Mutations in a nanobody modelled against a lipoyl-binding domain

The target is a lipoyl-binding domain-containing protein from Alicyclobacillaceae, and the sequence used may represent one domain of it. The binder is a 112-residue nanobody (VHH), numbered sequentially rather than by an antibody scheme.

Target sequence: MDVVLPPLGEHVEACVLTQWLKQVGEVVAMDEPLVEVTTDKVTVEVPAECAGVIRELLVQPGDTVRPGQVICRIDPAGIR

Starting nanobody: EVQLVESGGGLVQAGGSLRLSCVASGITIKNDNMAWYRQPPGNERDWVATIAEDFTFYADSVKGRFTVSRDNAKNTLYLQMNSLEPEDTATYYCWDQRNRIWGQGTLVTVSS

Predicted starting complex, target first:
């Protein structure tokens, strides 16, 4: 399942991924903090929109990311 | 004191099998999300398998060959490795998600 960066507010078109809060192979729950991103000097934790095992992290810390961009892949396989 | 101790590594020929064990002390692993990782010589640590409740997950490179399981009575996580290939050569680490702790690792060497 592809996980995208959600809209982060009015007029936010890009931000920097500052750190992943999870690693590949780790189980994540819905709404659990997944990744930290930084916009115009505001840092936010983005929650997971699905539960499952993280299979891939597609963006590295320091990279620019945009709302709608696929940032990781999660295998849901029955995880609540 | 919380510890994870891996064992069962060794030298095995391609096509062979090994079972790794990870014994936990200081915690009960029954409800923990746990995983195996491996670090091939000169490379980064790679994910191998995860167990969460009754669900198991595998990296594509090991699916169908490896099986993760646990024995709650022995507080032990297992990795059954079948049809071993030279590319499986690595130090294998047990990891407990809740406590975010690693074991010390057990070396598996698969010869051709």
């Amino acid at each position: 399942m592809d996980v995208v960066l959600p809209p982060l507010g009015e007029h936010v078109e890009a931000c920097v991924l500052t750190q992943w809060l999870k690693q590949v192979g780790e189980v994540v729950a819905m709404d659990e903090p997944l990744v930290e991103v930084t916009t115009d000097k505001v840092t936010v934790e983005v929650p997971a929109e699905c539960a499952g095992v993280i299979r891939e992290l597609l963006v590295q810390p320091g990279d620019t990311v945009r709302p709608g961009q696929v940032i990781c892949r999660i295998d849901p396989a029955g995880i609540r | 004191e919380v510890q994870l101790v891996e064992s069962g590594g060794g030298l095995v020929q391609a096509g062979g099998s090994l079972r790794l064990s990870c014994v936990a002390s200081g915690i009960t692993i029954k409800n923990d999300n746990m995983a195996w990782y491996r670090q091939p010589p000169g490379n980064e640590r790679d994910w191998v398998a995860t167990i969460a409740e009754d669900f198991t997950f595998y990296a594509d490179s090991v699916k169908g060959r490896f099986t993760v399981s646990r024995d709650n009575a022995k507080n032990t996580l297992y990795l059954q490795m079948n049809s071993l290939e030279p590319e499986d050569t690595a130090t294998y680490y047990c990891w407990d998600q809740r406590n975010r702790i690693w074991g010390q690792g057990t070396l598996v060497t698969v010869s051709s």

The site combines strand and loop residues from three parts of the target: L21 to V27, V53 and R55, and the C-terminal stretch from D75 to R80. The nanobody meets it with all three CDRs and with framework residues Y37, W47 and D60. All structures, and all gains, losses and neutral effects described here, are computational estimates rather than measurements. Each step mutates the best design so far, called the parent, and mutations always refer to the nanobody.

Step 1. T50L, F57Y and Q97K together are predicted to hurt binding severely. In the parent, CDR2 residue T50 hydrogen-bonds to the backbone of target G25, and F57 rests on target V53, D75, A77 and I79. CDR3 residue Q97 hydrogen-bonds to target E26 and the V27 backbone. Leucine has no hydroxyl and lysine cannot accept a hydrogen bond, but the variant has no reliable docked model, and the three effects cannot be separated.

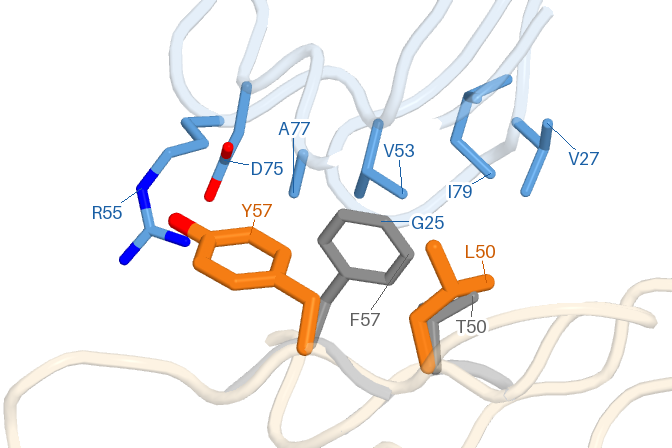
F57Y and T50L overlaid on the parent's pose near target G25, V53, D75 and I79, with old side chains gray, new ones orange and target residues blue. The close-ups each come from a single predicted structure, whose polar contacts are dashed; the description keeps to bonds found in a majority of the models.

Step 2. For the E53F, F57Y, R100D variant, binding probably deteriorates sharply. Nanobody E53 in CDR2 forms a salt bridge with target R80, and R100 in CDR3 forms one with target E26. The mutations remove both partners, with aspartate potentially repelling E26, and add a hydroxyl at position 57. No dependable pose emerges to show which matters most.

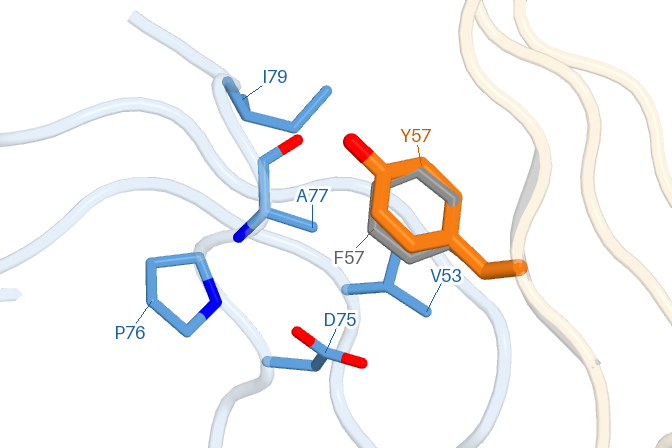
F57Y overlaid on the parent's pose near target V53, D75, A77 and I79.

Step 3. Taken together, T50I, F55T and Y58F appear to strongly disfavor binding in the prediction. These CDR2 changes remove the hydroxyl that reaches target G25 and the F55 ring that lies against target G78 and I79. Y58 bonds to target R55 through its own backbone, which phenylalanine retains. The variant's placement is uncertain, and no single mutation can be blamed.

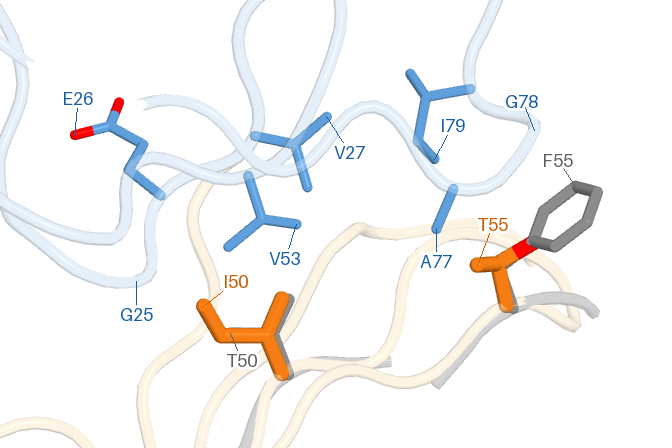
T50I and F55T overlaid on the parent's pose near target G25, V53, G78 and I79.

Step 4. With Q97Y, predicted binding is far looser than the parent's. Glutamine fits against target E26 and V27 while hydrogen-bonding to the side chain of the first and the backbone of the second. A rigid, bulky tyrosine probably cannot reproduce this arrangement, although the model is too uncertain to show its contacts.

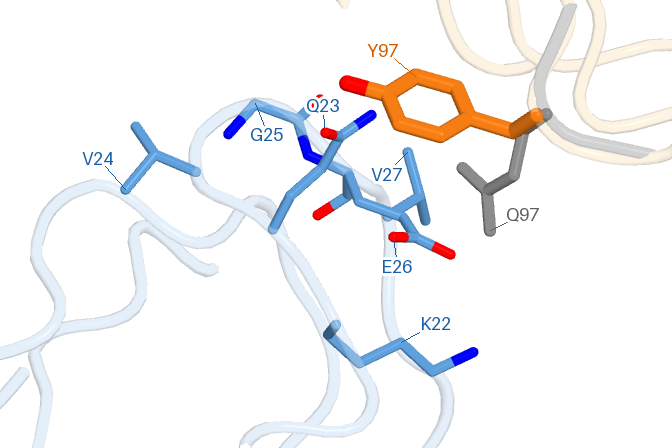
Q97Y overlaid on the parent's pose near target E26 and V27.

Step 5. The T50N, E53P, F55D variant is expected to bind much less strongly than the parent. Asparagine changes the reach of the group bonding to target G25, proline removes the charge paired with target R80 and constrains CDR2, and aspartate replaces the ring beside target G78 and I79. Without a credible pose, the loss belongs only to the combination.

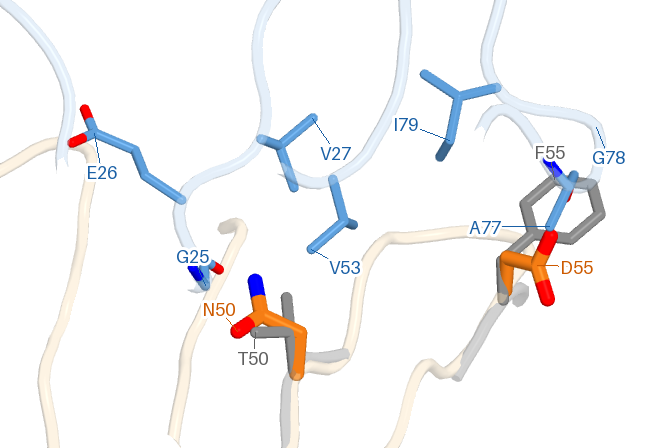
T50N and F55D overlaid on the parent's pose near target G25, V53, G78 and I79.

Step 6. F55L, F57R and Q97K are evaluated together and are computed to hurt binding greatly. Both CDR2 rings covering the target's C-terminal stretch are replaced, as is the amide at target E26 and V27. The new positive charges could in principle pair with target D75 and E26, but no convincing complex forms. The starting design remains the parent.

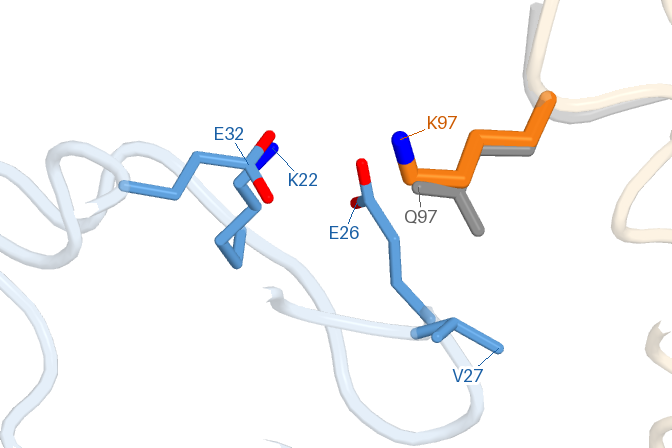
Q97K overlaid on the parent's pose near target K22, E26, V27 and E32.

Step 7. For the N31D variant, predicted binding persists essentially unchanged. This CDR1 position makes no lasting contact with the target as either asparagine or aspartate, so the added charge has no evident partner. The mutation is not adopted here.

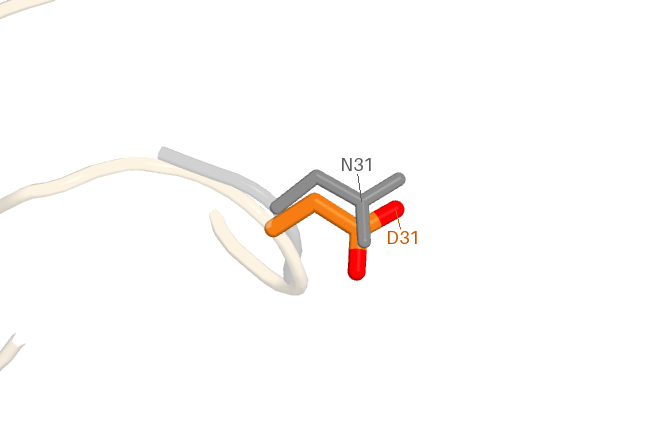
N31D, with no target residue near enough to be drawn.

Step 8. Taken on its own, R100N appears to disfavor binding in the model. Asparagine is shorter than arginine and uncharged, so it cannot keep the salt bridge to target E26. That plausibly explains the decline, though the variant's pose is unreliable.

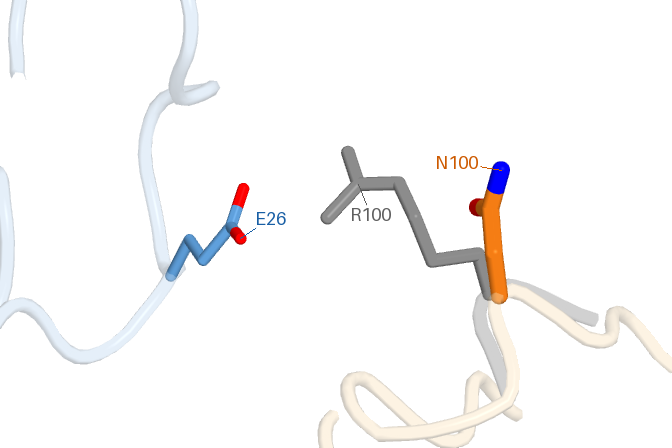
R100N overlaid on the parent's pose beside target E26.

Step 9. With F57I, predicted binding is tighter than the parent's. Isoleucine keeps the contacts with target V53 and D75 but gives up A77 and I79. Meanwhile, nanobody F55 comes to rest on target V53, and W47 moves off it. The smaller side chain may let CDR2 settle differently, but the contacts alone do not explain the gain. F57I is carried forward.

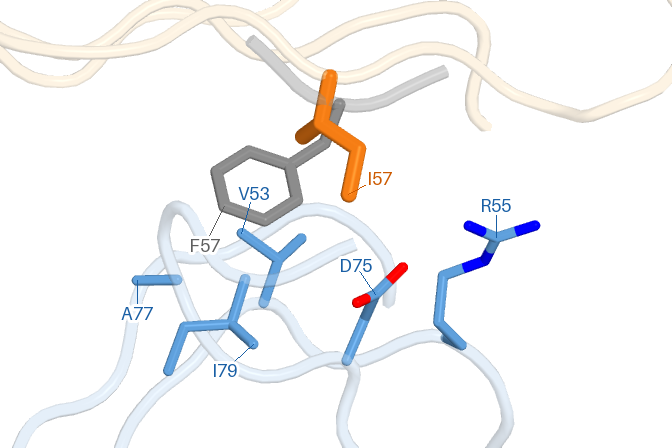
F57I among target V53, R55, D75, A77 and I79.

Step 10. The Y58K variant is expected to bind far less strongly than the new parent, in which Y58 only grazes target R55. So light a contact does not account for the loss, and the variant cannot be placed with confidence. Lysine might repel R55, or the ring might support the shape of CDR2.

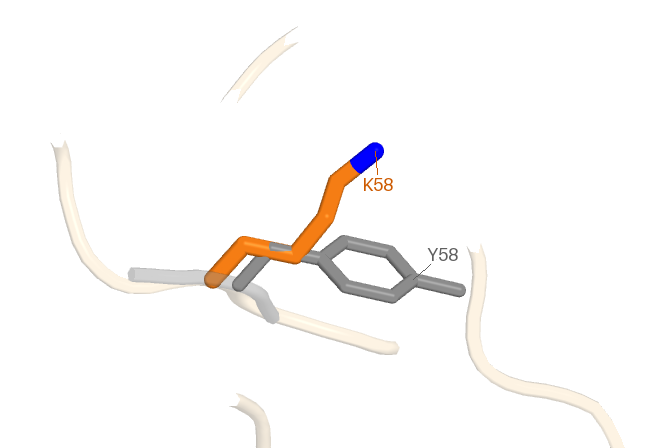
Y58K, with no target residue close enough to appear.

Step 11. W95A is predicted to hurt binding badly. This CDR3 tryptophan lies against target Q23 and E26, and alanine leaves only a methyl group in its place. No trustworthy pose results, suggesting that this part of the interface needs a large side chain to fill it.

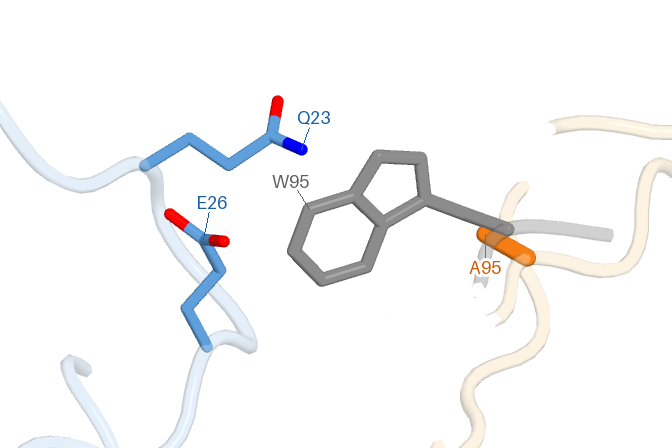
W95A beside target Q23 and E26.

Step 12. For the I57Y, Q97R, N99H variant, binding probably deteriorates a great deal. In the parent, I57 touches target V53 and D75, Q97 bonds to the target V27 backbone, and N99 in CDR3 has no stable contact. The variant's position is unresolved. Losing Q97 is a plausible cause given step 4, but the other mutations may contribute.

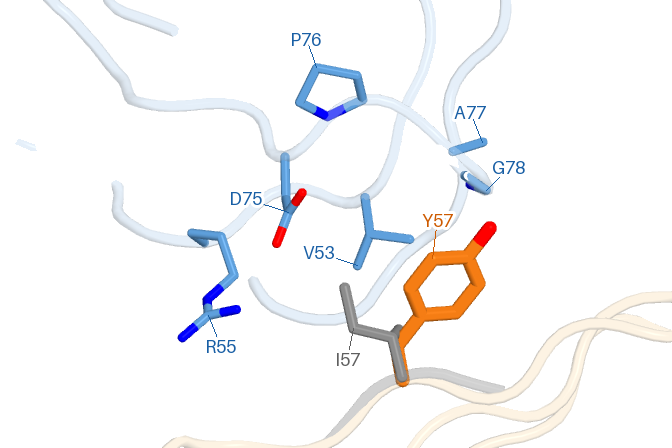
I57Y overlaid on the parent's pose near target V53, R55, D75 and A77.

Step 13. By itself, T50L appears to heavily disfavor modelled binding. Leucine cannot replace the threonine's hydrogen bond to the target G25 backbone, and its extra bulk may hold the surfaces apart. No reliable pose is available to distinguish these explanations, but both favor a small polar residue.

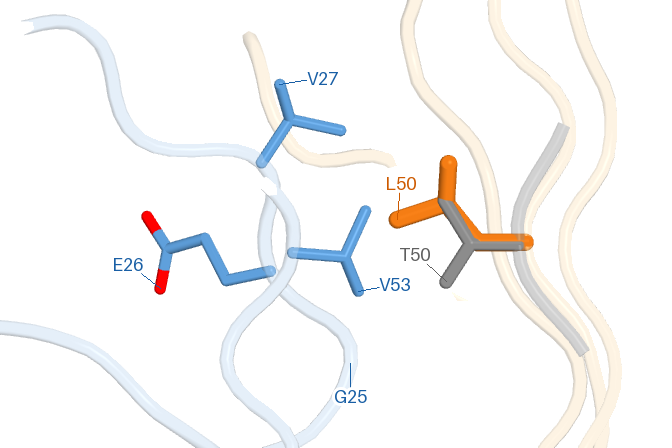
T50L overlaid on the parent's pose near target G25, E26, V27 and V53.

Step 14. With T50I, I57F and R100K, predicted binding is much looser than the parent's. Lysine preserves the charge facing target E26, and phenylalanine restores the starting residue at target V53 and D75, undoing the change of step 9. Isoleucine again removes the hydroxyl bonded to target G25. That makes T50I a likely contributor, although it is not isolated and the docking is doubtful.

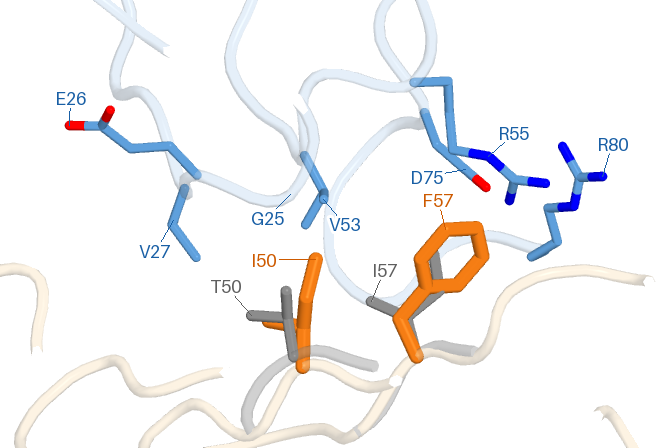
I57F and T50I overlaid on the parent's pose near target G25, V27, V53 and D75.

Step 15. The F55D variant is expected to bind more strongly than the parent. The ring's packing on target V53 and A77 gives way to glancing contacts with target A77 through R80, while nanobody T50 gains contact with V53. A negative charge near R80 may help, though no salt bridge from D55 appears at this stage. F55D is carried forward, and its result shows how little the combination in step 5 reveals about each member.

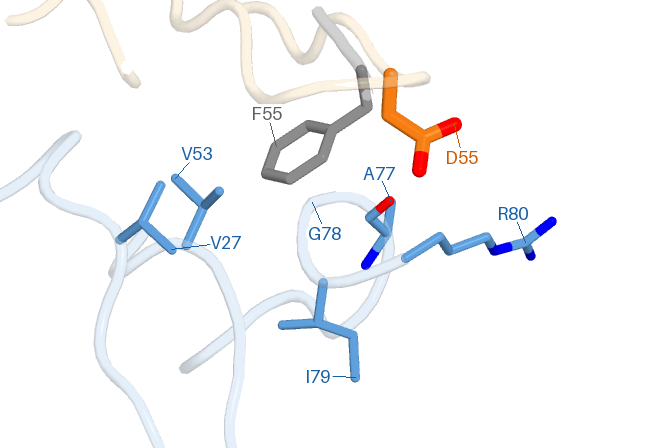
F55D near target V53, A77, G78, I79 and R80.

Step 16. W95Y is predicted to neither help nor hurt binding. Tyrosine stays against target E26 and adds a hydrogen bond to it, but leaves target Q23. Nanobody W47 regains contact with target V53, while the Y37 hydrogen bond to target Q23 and the R100 salt bridge to target E26 disappear. Gains and losses seem to cancel, and the parent is retained.

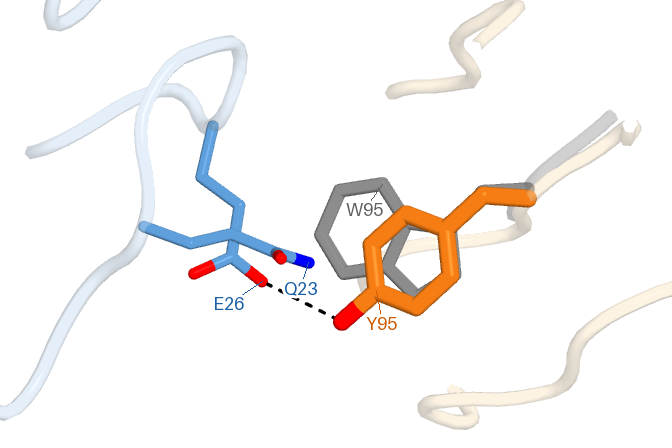
W95Y beside target Q23 and E26.

Step 17. Taken together, N31D, I57W and W95Y appear to strongly favor binding in the prediction. Tryptophan extends the packing at position 57 from target V53 and D75 to A77 and G78, with hydrogen bonds to the D75 and A77 backbone. Neighboring nanobody T56 now bonds to the backbone of target I79. D31 remains out of contact, and Y95 again bonds to target E26. Nanobody W47 returns to target V53, while the Y37 hydrogen bond and W102 packing at target Q23 are lost. Because N31D and W95Y were each neutral alone, I57W is the likeliest source of the gain, but it is never tested separately. All three are kept.

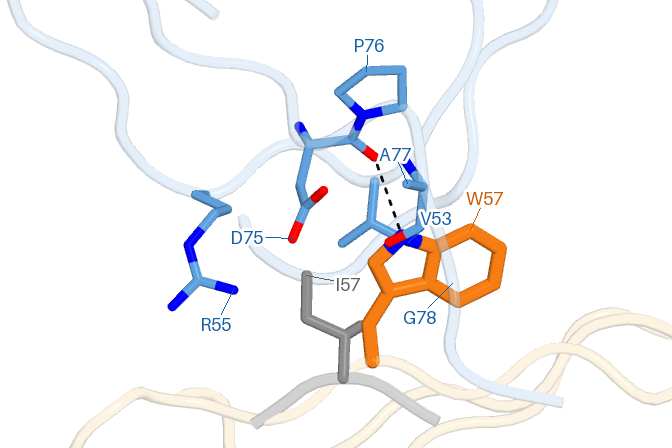
I57W among target V53, R55, D75, A77 and G78.

The design from step 17 is the best overall. It carries N31D, F55D, F57W and W95Y relative to the start, has a confidently modelled interface and is predicted to bind far better than the starting nanobody.

Final nanobody: EVQLVESGGGLVQAGGSLRLSCVASGITIKDDNMAWYRQPPGNERDWVATIAEDDTWYADSVKGRFTVSRDNAKNTLYLQMNSLEPEDTATYYCYDQRNRIWGQGTLVTVSS

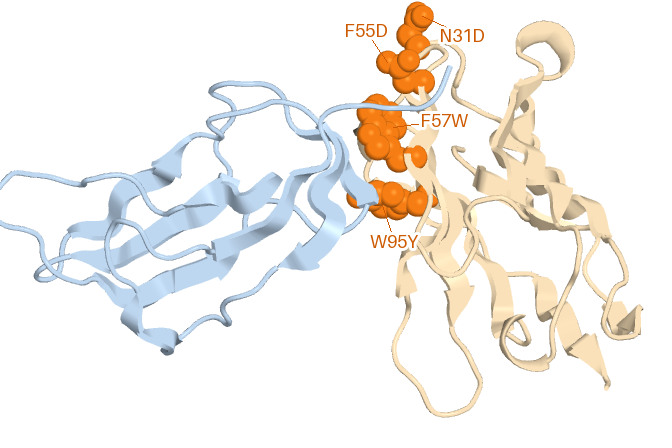
The whole final complex, with the target pale blue, the nanobody pale orange and side chains that differ from the start as orange spheres.

Along target Q23 to V27, the predictions favor closely fitted side chains that can hydrogen-bond. These are a small hydroxyl at nanobody position 50 for the G25 backbone, glutamine at 97 for E26 and V27, and tryptophan or tyrosine at 95 against E26. Framework Y37 and W47 cover target V24, and D60 pairs with target R55, though none of these nanobody residues is varied.

At the target's C-terminal stretch, the predictions favor a hydrophobic side chain at nanobody position 57 against V53 and D75. Tryptophan, which also reaches the target backbone, occupies it in the best design. Acidic residues suit the neighborhood of target R80, which forms salt bridges with nanobody D54 and D55 in the final model, while T56 holds the backbone of target I79.

The changes to avoid, on these predictions, are leucine at 50, tyrosine at 97, alanine at 95, lysine at 58 and asparagine at 100, although the final model does without the R100 salt bridge. Mutations that fare poorly only in combination, such as tyrosine at 57, remain unresolved.